The target is a transglycosylase from Bacillus: MAVQCDECLKDFEVRPKERPLNNSGIEEMYFECPHCSKHYTVIITDRETRKLIRKVKRLRQTPDSVKEADEIQRQIKTKVDALKEEYRRA

The starting binder is a nanobody, numbered sequentially along its chain: ELQLVESGGGLVQAGGSLTVSCAASGFKLDYYLMHWSRQAPGKERELVATILYDGITLYADTVKGRFTISRDNAKNTLYLQMNSLKPEDTAMYYCARSLIGDIDDYYWGQGTQVTVSG

Computed backbone of the complex, before any changes:
Amino acid sequence: MAVQCDECLKDFEVRPKERPLNNSGIEEMYFECPHCSKHYTVIITDRETRKLIRKVKRLRQTPDSVKEADEIQRQIKTKVDALKEEYRRA
Amino acid sequence: ELQLVESGGGLVQAGGSLTVSCAASGFKLDYYLMHWSRQAPGKERELVATILYDGITLYADTVKGRFTISRDNAKNTLYLQMNSLKPEDTAMYYCARSLIGDIDDYYWGQGTQVTVSG
């Protein structure tokens, strides 16, 4: 996915990365502009949230699972919203 | 039933404006990452705009400053406002969703044709 950076206006390919934020299993999925290092957080997860993400990936291949997958996505959104609020205090 | 239905395409003169819409049914679009892509005849599909989970928007360089992605969660509808249209913007425009944990796992709509003349 190629996009233009908000800061330096140059093109870059979106290449998501993951990094730990602490020793307690909190991780950030993010990407950066390679030209100016502008940082974009995609999500912040804990171990429980990552389990839900794996579960919905398994379900996405089954058309009859659409309602179940949507409910799990709701749970994921609720958790990542809370984690972002907790780890945004800077 | 899961559906993404695009509408609002048509013929427009260069320099003009057009808004395309994508109505989602069977899921709440604010639980997902949402995108607009386009495919011109004989070309590969290219991503045009993305709205991330927390509302941050990203655009391809070819459209940034001219196009705006937005969503209305109450209407479960995604929008692409296209201004300063060029003949090079002529394409079939598709909305797509992806899972919050998997930005590249797309579900595509059926598309709406935008044709820019002049």

All structures and effects on binding described here are computed estimates, and none has been measured.

## Mutant 1: acidic side chains

Y31D in the binder's CDR1 is combined with L52D and D54E in CDR2, and predicted binding decreases. In the starting design, Y31 lies against target D70, Q73, R74 and K77, L52 meets target F31, and D54 forms a salt bridge with target K84. The mutant cannot be placed reliably. Trading two packing side chains for carboxylates plausibly costs buried surface, but the three effects cannot be separated.

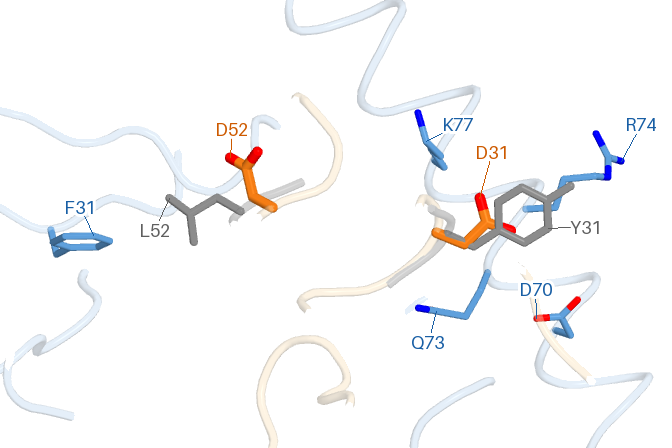
Y31D and L52D laid onto the earlier pose, with old side chains gray, new ones orange, and target F31, D70, Q73, R74 and K77 blue. These views use one predicted model apiece and draw its polar contacts as dashes; the text follows the consensus of the predictions, so the two can differ.

## Mutant 2: position 57

Benchmarked against the starting design, T57I in CDR2 ranks higher for predicted binding and becomes the current lead. Neither threonine nor isoleucine keeps a steady contact with the target, although binder D30 gains a salt bridge with target K77. The benefit may be indirect, perhaps through loop positioning, since local contacts do not explain it.

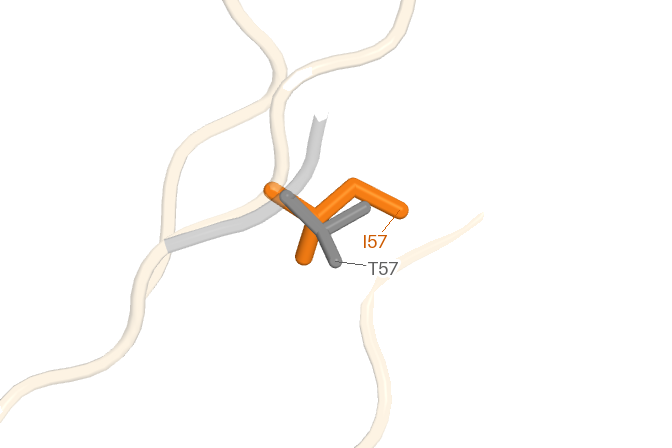
T57I, with no target residue near enough to be drawn.

## Mutant 3: positions 30, 59 and 103

The predicted effect of D30S, Y59A and I103L, one replacement in each CDR, is negative. In the lead, D30 pairs with target K77, Y59 shares a backbone hydrogen bond with target Q4, and I103 grazes target M1 and P16. The mutant's binding mode is uncertain. Serine cannot keep the salt bridge, whereas alanine could in principle keep the backbone bond, but no single replacement can be blamed.

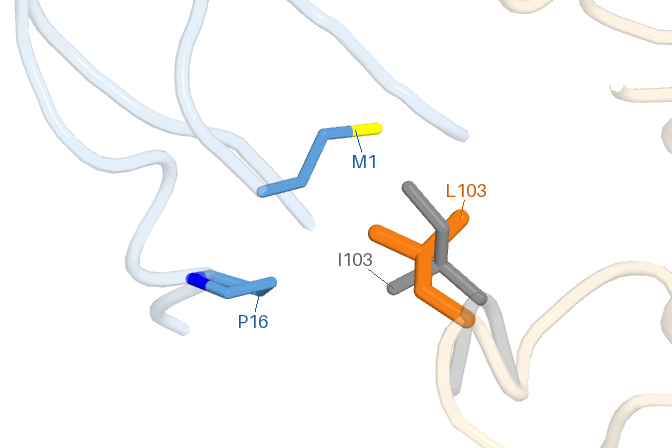
I103L beside target M1 and P16.

## Mutant 4: positions 31, 102 and 103

With Y31F in CDR1 and D102S and I103V in CDR3, the nanobody is expected to be an inferior binder. The lead's Y31 rests on the target helix spanning D70 to K77, while D102 lightly touches target K57 and I103 skims target M1 and P16. The mutant gives up a hydroxyl, a charge and a methylene group. It yields no dependable complex, so which loss matters remains open.

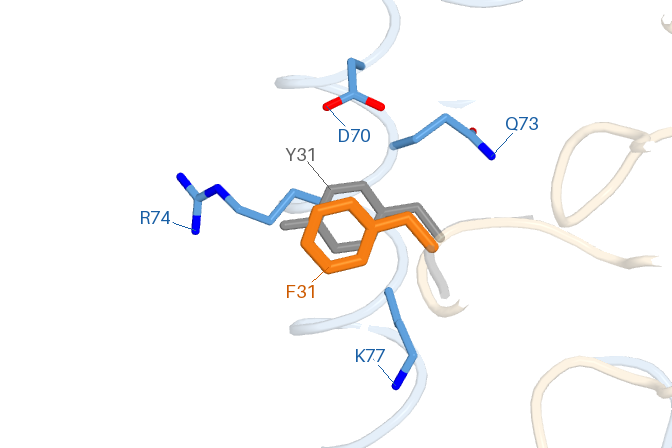
Y31F with target D70, Q73, R74 and K77.

## Mutant 5: position 100

For I100L in CDR3, the computed change in binding is a decrease. Isoleucine nestles against target I43 and K77, whereas the leucine mutant has no well-defined placement. The two residues are isomers of similar hydrophobicity, which suggests that shape matters here: branching at the β-carbon may suit the surface or help hold the loop.

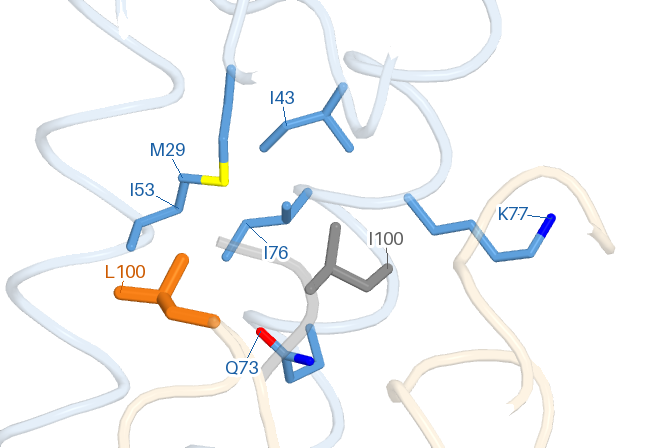
I100L laid onto the earlier pose, among target M29, I43, I53, Q73, I76 and K77.

## Mutant 6: positions 52, 56 and 103

L52F and I56M in CDR2, together with I103L in CDR3, rank above the current lead for predicted binding, and all three are carried forward with T57I. Position 52 shifts its contact from target F31 to V42, and M56 keeps the contact with target Y40. Where I103 only brushed the target, L103 settles against P16 and V42.

Elsewhere, binder D30 loses its salt bridge to K77, binder Y53 its hydrogen bond to D81, and binder D54 its packing against K84. Better nonpolar packing around the target's V42 strand apparently outweighs these losses, though this comparison cannot divide the credit.

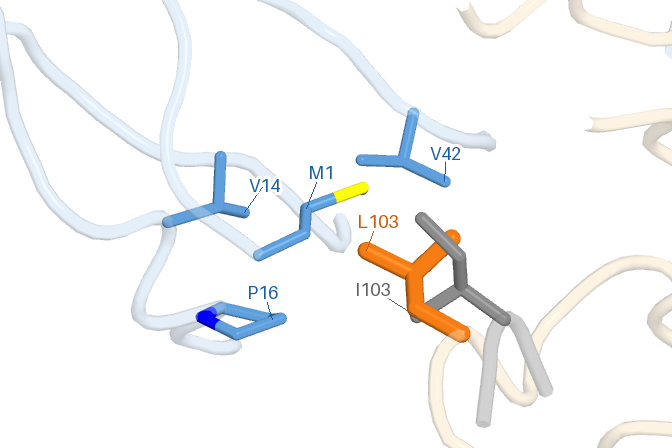
I103L with target M1, V14, P16 and V42.

## Mutant 7: positions 31, 52 and 56

Y31F in CDR1, with F52N and M56E in CDR2, has a strongly negative effect on predicted binding. In the lead, Y31 lies along the target helix bearing Q73, while F52 and M56 cover target V42 and Y40. No trustworthy arrangement emerges for the mutant. An amide and a carboxylate are costly to bury against such nonpolar side chains, which is a likely cause, although Y31F may contribute.

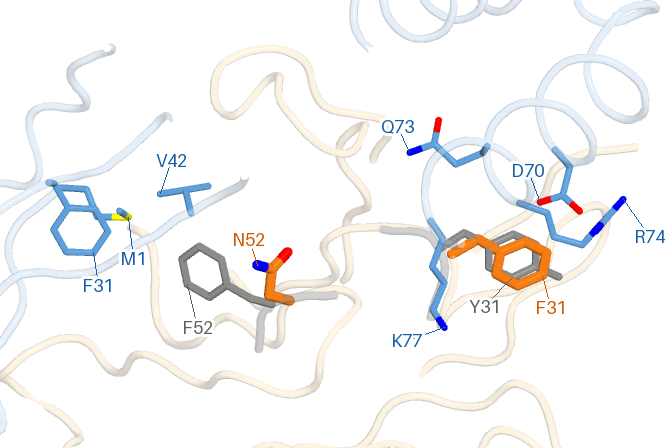
Y31F and F52N with target M1, F31, V42, D70, Q73, R74 and K77.

## Mutant 8: position 32

With Y32F installed in CDR1, the nanobody is predicted to be a far poorer binder. Either ring contacts target Q73, but binder Y31 loses touch with target D70, and binder Y53 with target I43. Y32 hydrogen-bonds to target D70 in the starting design, hinting at a polar role for its hydroxyl. That bond is not seen in the current lead, so the explanation is tentative.

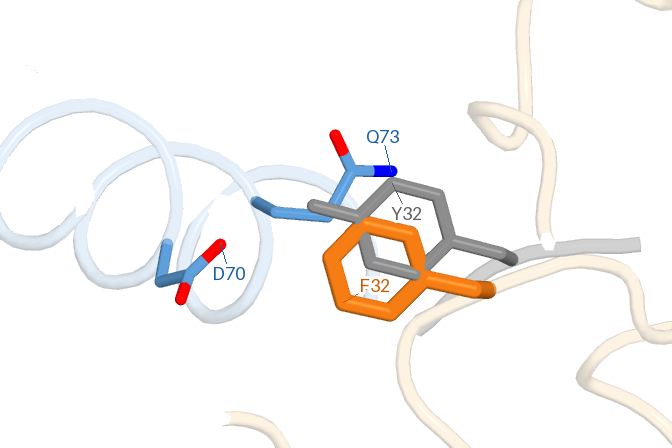
Y32F beside target D70 and Q73.

## Mutant 9: position 58

L58T in CDR2 brings a large decrease in computed binding. Leucine spans target V3, F31 and Y40, a hydrophobic cluster on the strands, while threonine reaches only V3. The shorter, more polar side chain probably leaves the two aromatic rings poorly covered.

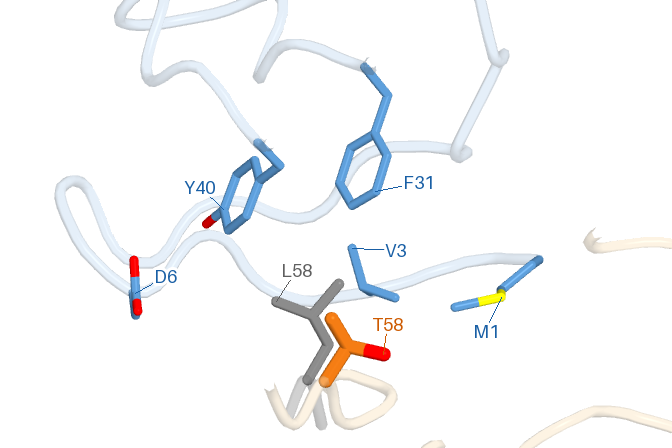
L58T among target M1, V3, D6, F31 and Y40.

## Mutant 10: positions 31, 103 and 106

Y31F in CDR1, combined with L103V and Y106D in CDR3, ranks far below the current lead for predicted binding. Binder F31 retains the backbone hydrogen bond to target Q73 and contact with R74 and K77, but no longer packs against D70 or Q73. V103 keeps target P16 and loses V42.

D106 exchanges tyrosine's glancing contact with target M1 for a salt bridge to R60, and binder Y53 gains contact with target K77. A new salt bridge thus does not guarantee a better prediction, perhaps because the lost packing is worth more.

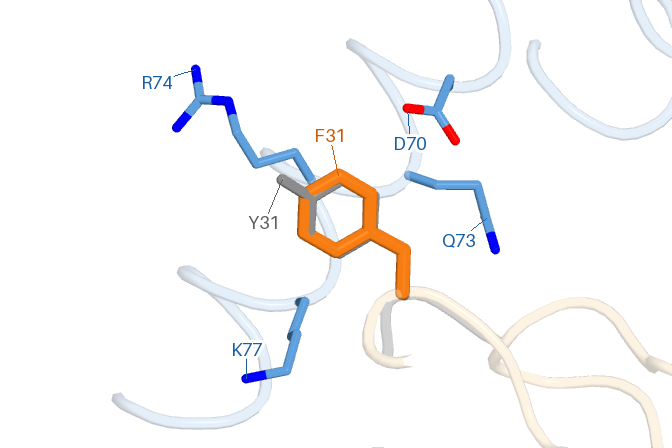
Y31F against target D70, Q73, R74 and K77.

## Mutant 11: leucine at position 52

The effect of the CDR2 reversion F52L on modelled binding is negative. Leucine only skims target V42, which phenylalanine engages fully. Binder L58, D61 and L103 also lose contact with target V3, Q4 and P16, respectively, although binder K64 gains a hydrogen bond to the Q4 backbone. This reversion isolates one part of mutant 6 and supports a contribution from F52, probably because its larger ring fills the space better.

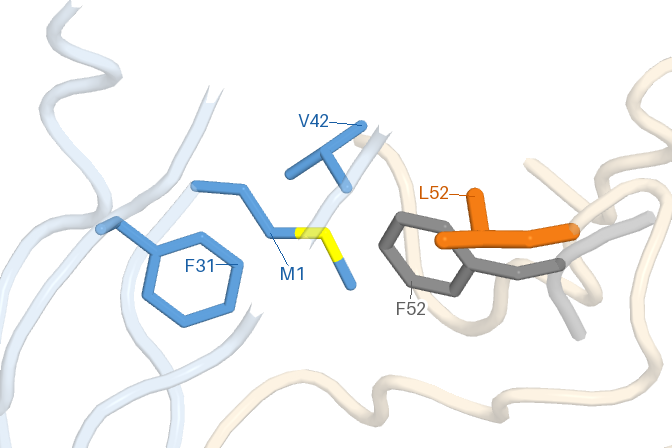
F52L near target M1, F31 and V42.

## Mutant 12: position 30

With D30G in CDR1, the nanobody is expected to be a roughly equivalent binder, and the lead keeps D30. Aspartate leans on target K77, but its salt bridge disappeared in mutant 6, which may explain why glycine's faint contact suffices. Binder Y31 also loses contact with target D70, suggesting that this contact alone matters little.

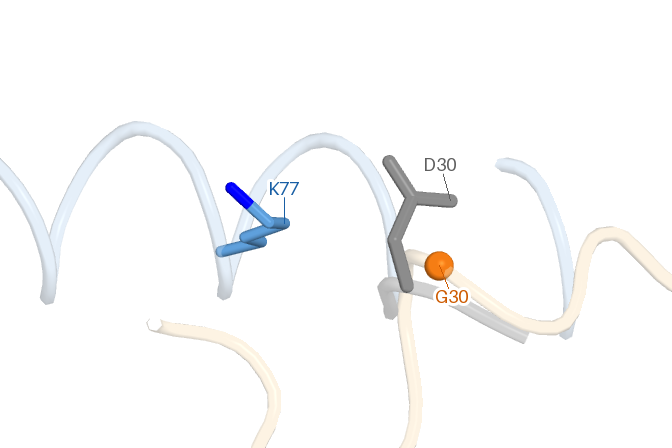
D30G beside target K77.

## Mutant 13: position 53

For Y53F in CDR2, predicted binding falls sharply. Phenylalanine preserves tyrosine's contacts with target I43 and V80 and adds K77. Farther away, binder D61 parts from target Q4, and binder L103 from target V42. The hydroxyl may influence how the whole binder sits, but the lead already lacks the hydrogen bond to target D81, and local contacts do not explain so large a loss.

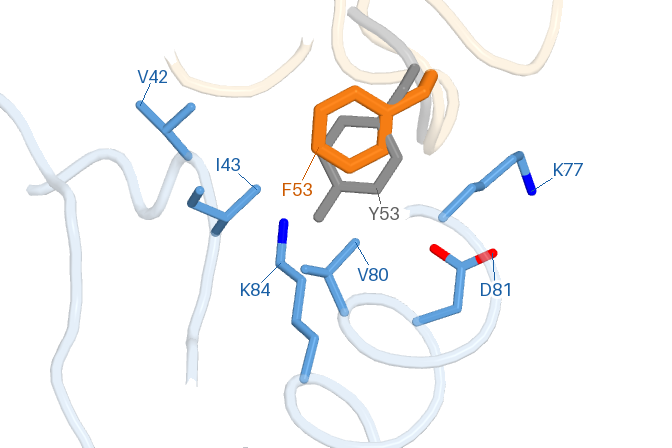
Y53F with target V42, I43, K77, V80, D81 and K84.

## Mutant 14: position 101

Measured against the current lead in the predictions, G101F in CDR3 ranks far lower for binding. Glycine sits just within reach of target M29 and I43, whereas phenylalanine contacts V14 and P16. Meanwhile, binder Y31 loses its backbone hydrogen bond to target Q73, and binder I100 and D102 lose target K77 and K57. The added bulk seems to win local contacts by displacing the binder from the helices.

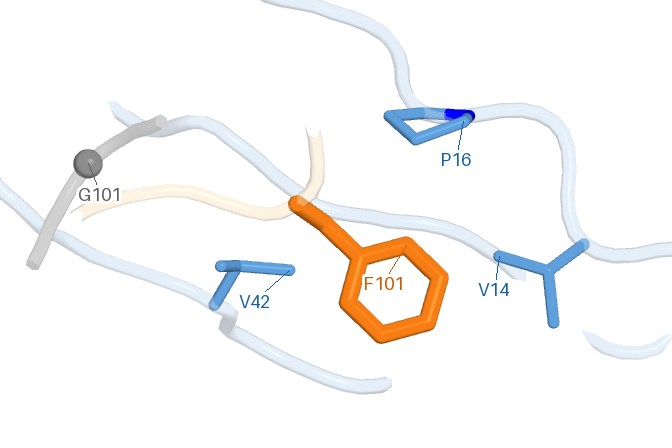
G101F with target V14, P16 and V42, the old binder laid onto the new pose.

## Mutant 15: position 31

The effect of Y31Q in CDR1 on predicted binding is negative. Glutamine keeps the backbone hydrogen bond to target Q73 and contact with R74 and K77, but lacks tyrosine's packing against D70 and Q73. New contacts from binder Y53 to target K77 and binder I100 to target Q73 do not compensate. Tyrosine's broad, rigid side chain probably covers this helix better than a flexible amide does.

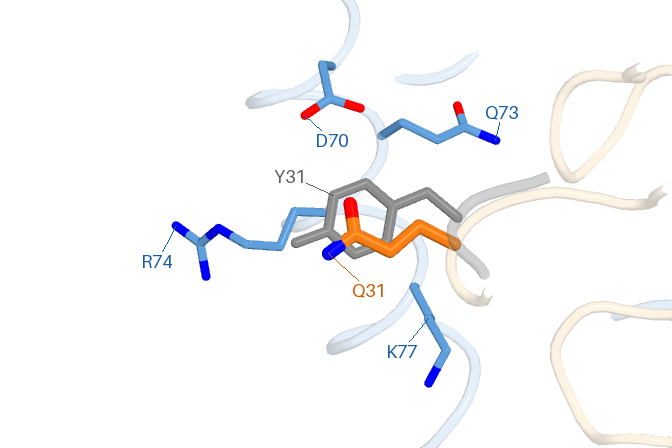
Y31Q alongside target D70, Q73, R74 and K77.

## Mutant 16: isoleucine at position 52

With F52I installed in CDR2, the nanobody is predicted to be a weaker binder. Isoleucine makes only marginal contact with target V42, although binder D54 regains contact with target K84. Both leucine and isoleucine fall short of phenylalanine, suggesting that this site needs the reach or flat face of a ring as well as hydrophobicity.

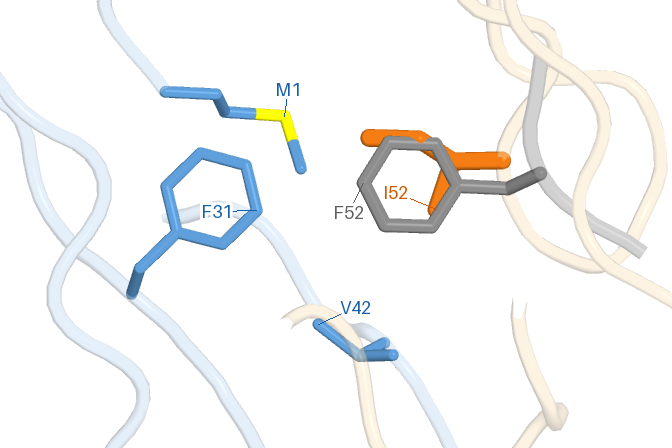
F52I near target M1, F31 and V42.

## Mutant 17: position 104

For D104Y in CDR3, predicted binding increases, and the replacement is kept. Aspartate has no persistent partner on the target. Tyrosine hydrogen-bonds to the backbone of target M1 and V14 and lies against M1 and P16, while binder L103 gives up its own P16 contact. The gain plausibly comes from giving an unused position both a ring for nonpolar packing and a hydroxyl for backbone groups.

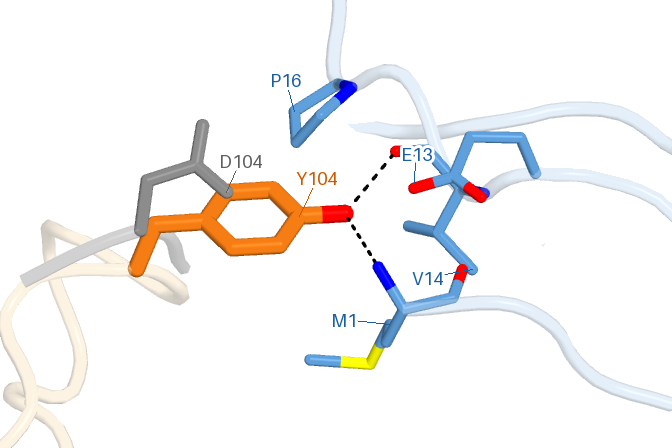
D104Y with target M1, E13, V14 and P16.

## The resulting design

The best design overall is mutant 17, which carries L52F, I56M, T57I, I103L and D104Y. It ranks far above the starting nanobody for predicted binding, and its interface is modelled with confidence.

Its sequence is: ELQLVESGGGLVQAGGSLTVSCAASGFKLDYYLMHWSRQAPGKERELVATIFYDGMILYADTVKGRFTISRDNAKNTLYLQMNSLKPEDTAMYYCARSLIGDLYDYYWGQGTQVTVSG

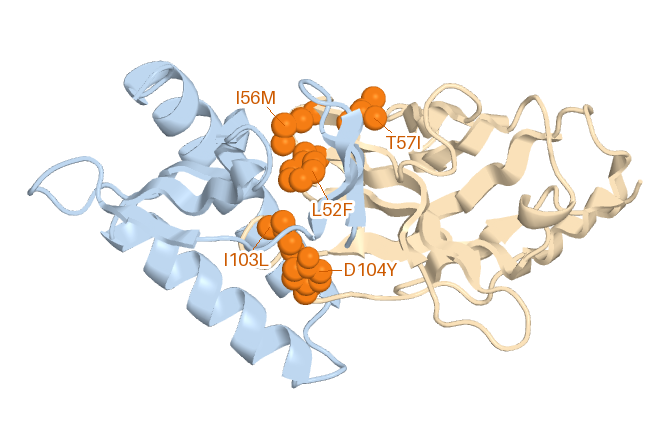
The final complex, with the target pale blue, the binder pale orange, and side chains that differ from the start as orange spheres.

## What this target wants from a binder

On the target's strands and nearby loops, the predictions favor sizeable hydrophobic or aromatic side chains. Binder F52 covers target F31 and V42, L58 spans target V3, F31 and Y40, and Y104 combines packing with hydrogen bonds to the target backbone. Binder M56 and L103 fit this pattern, although neither is tested alone, and I57 appears to help indirectly.

Toward the helices, the predictions favor tyrosine at binder positions 31, 32 and 53, isoleucine at 100, and glycine beside it at 101. Binder D54, D102 and D105 complement target K84, K57 and R60 with salt bridges whose individual value is untested, while the D30 side chain appears dispensable.

The predictions argue against removing the hydroxyl at binder position 32 or 53, putting a short polar residue at 58, adding bulk at 101, or giving up the ring at 31 or 52. Combinations that put charges in place of packing residues also fare poorly, and even an exchange as conservative as I100L can weaken predicted binding.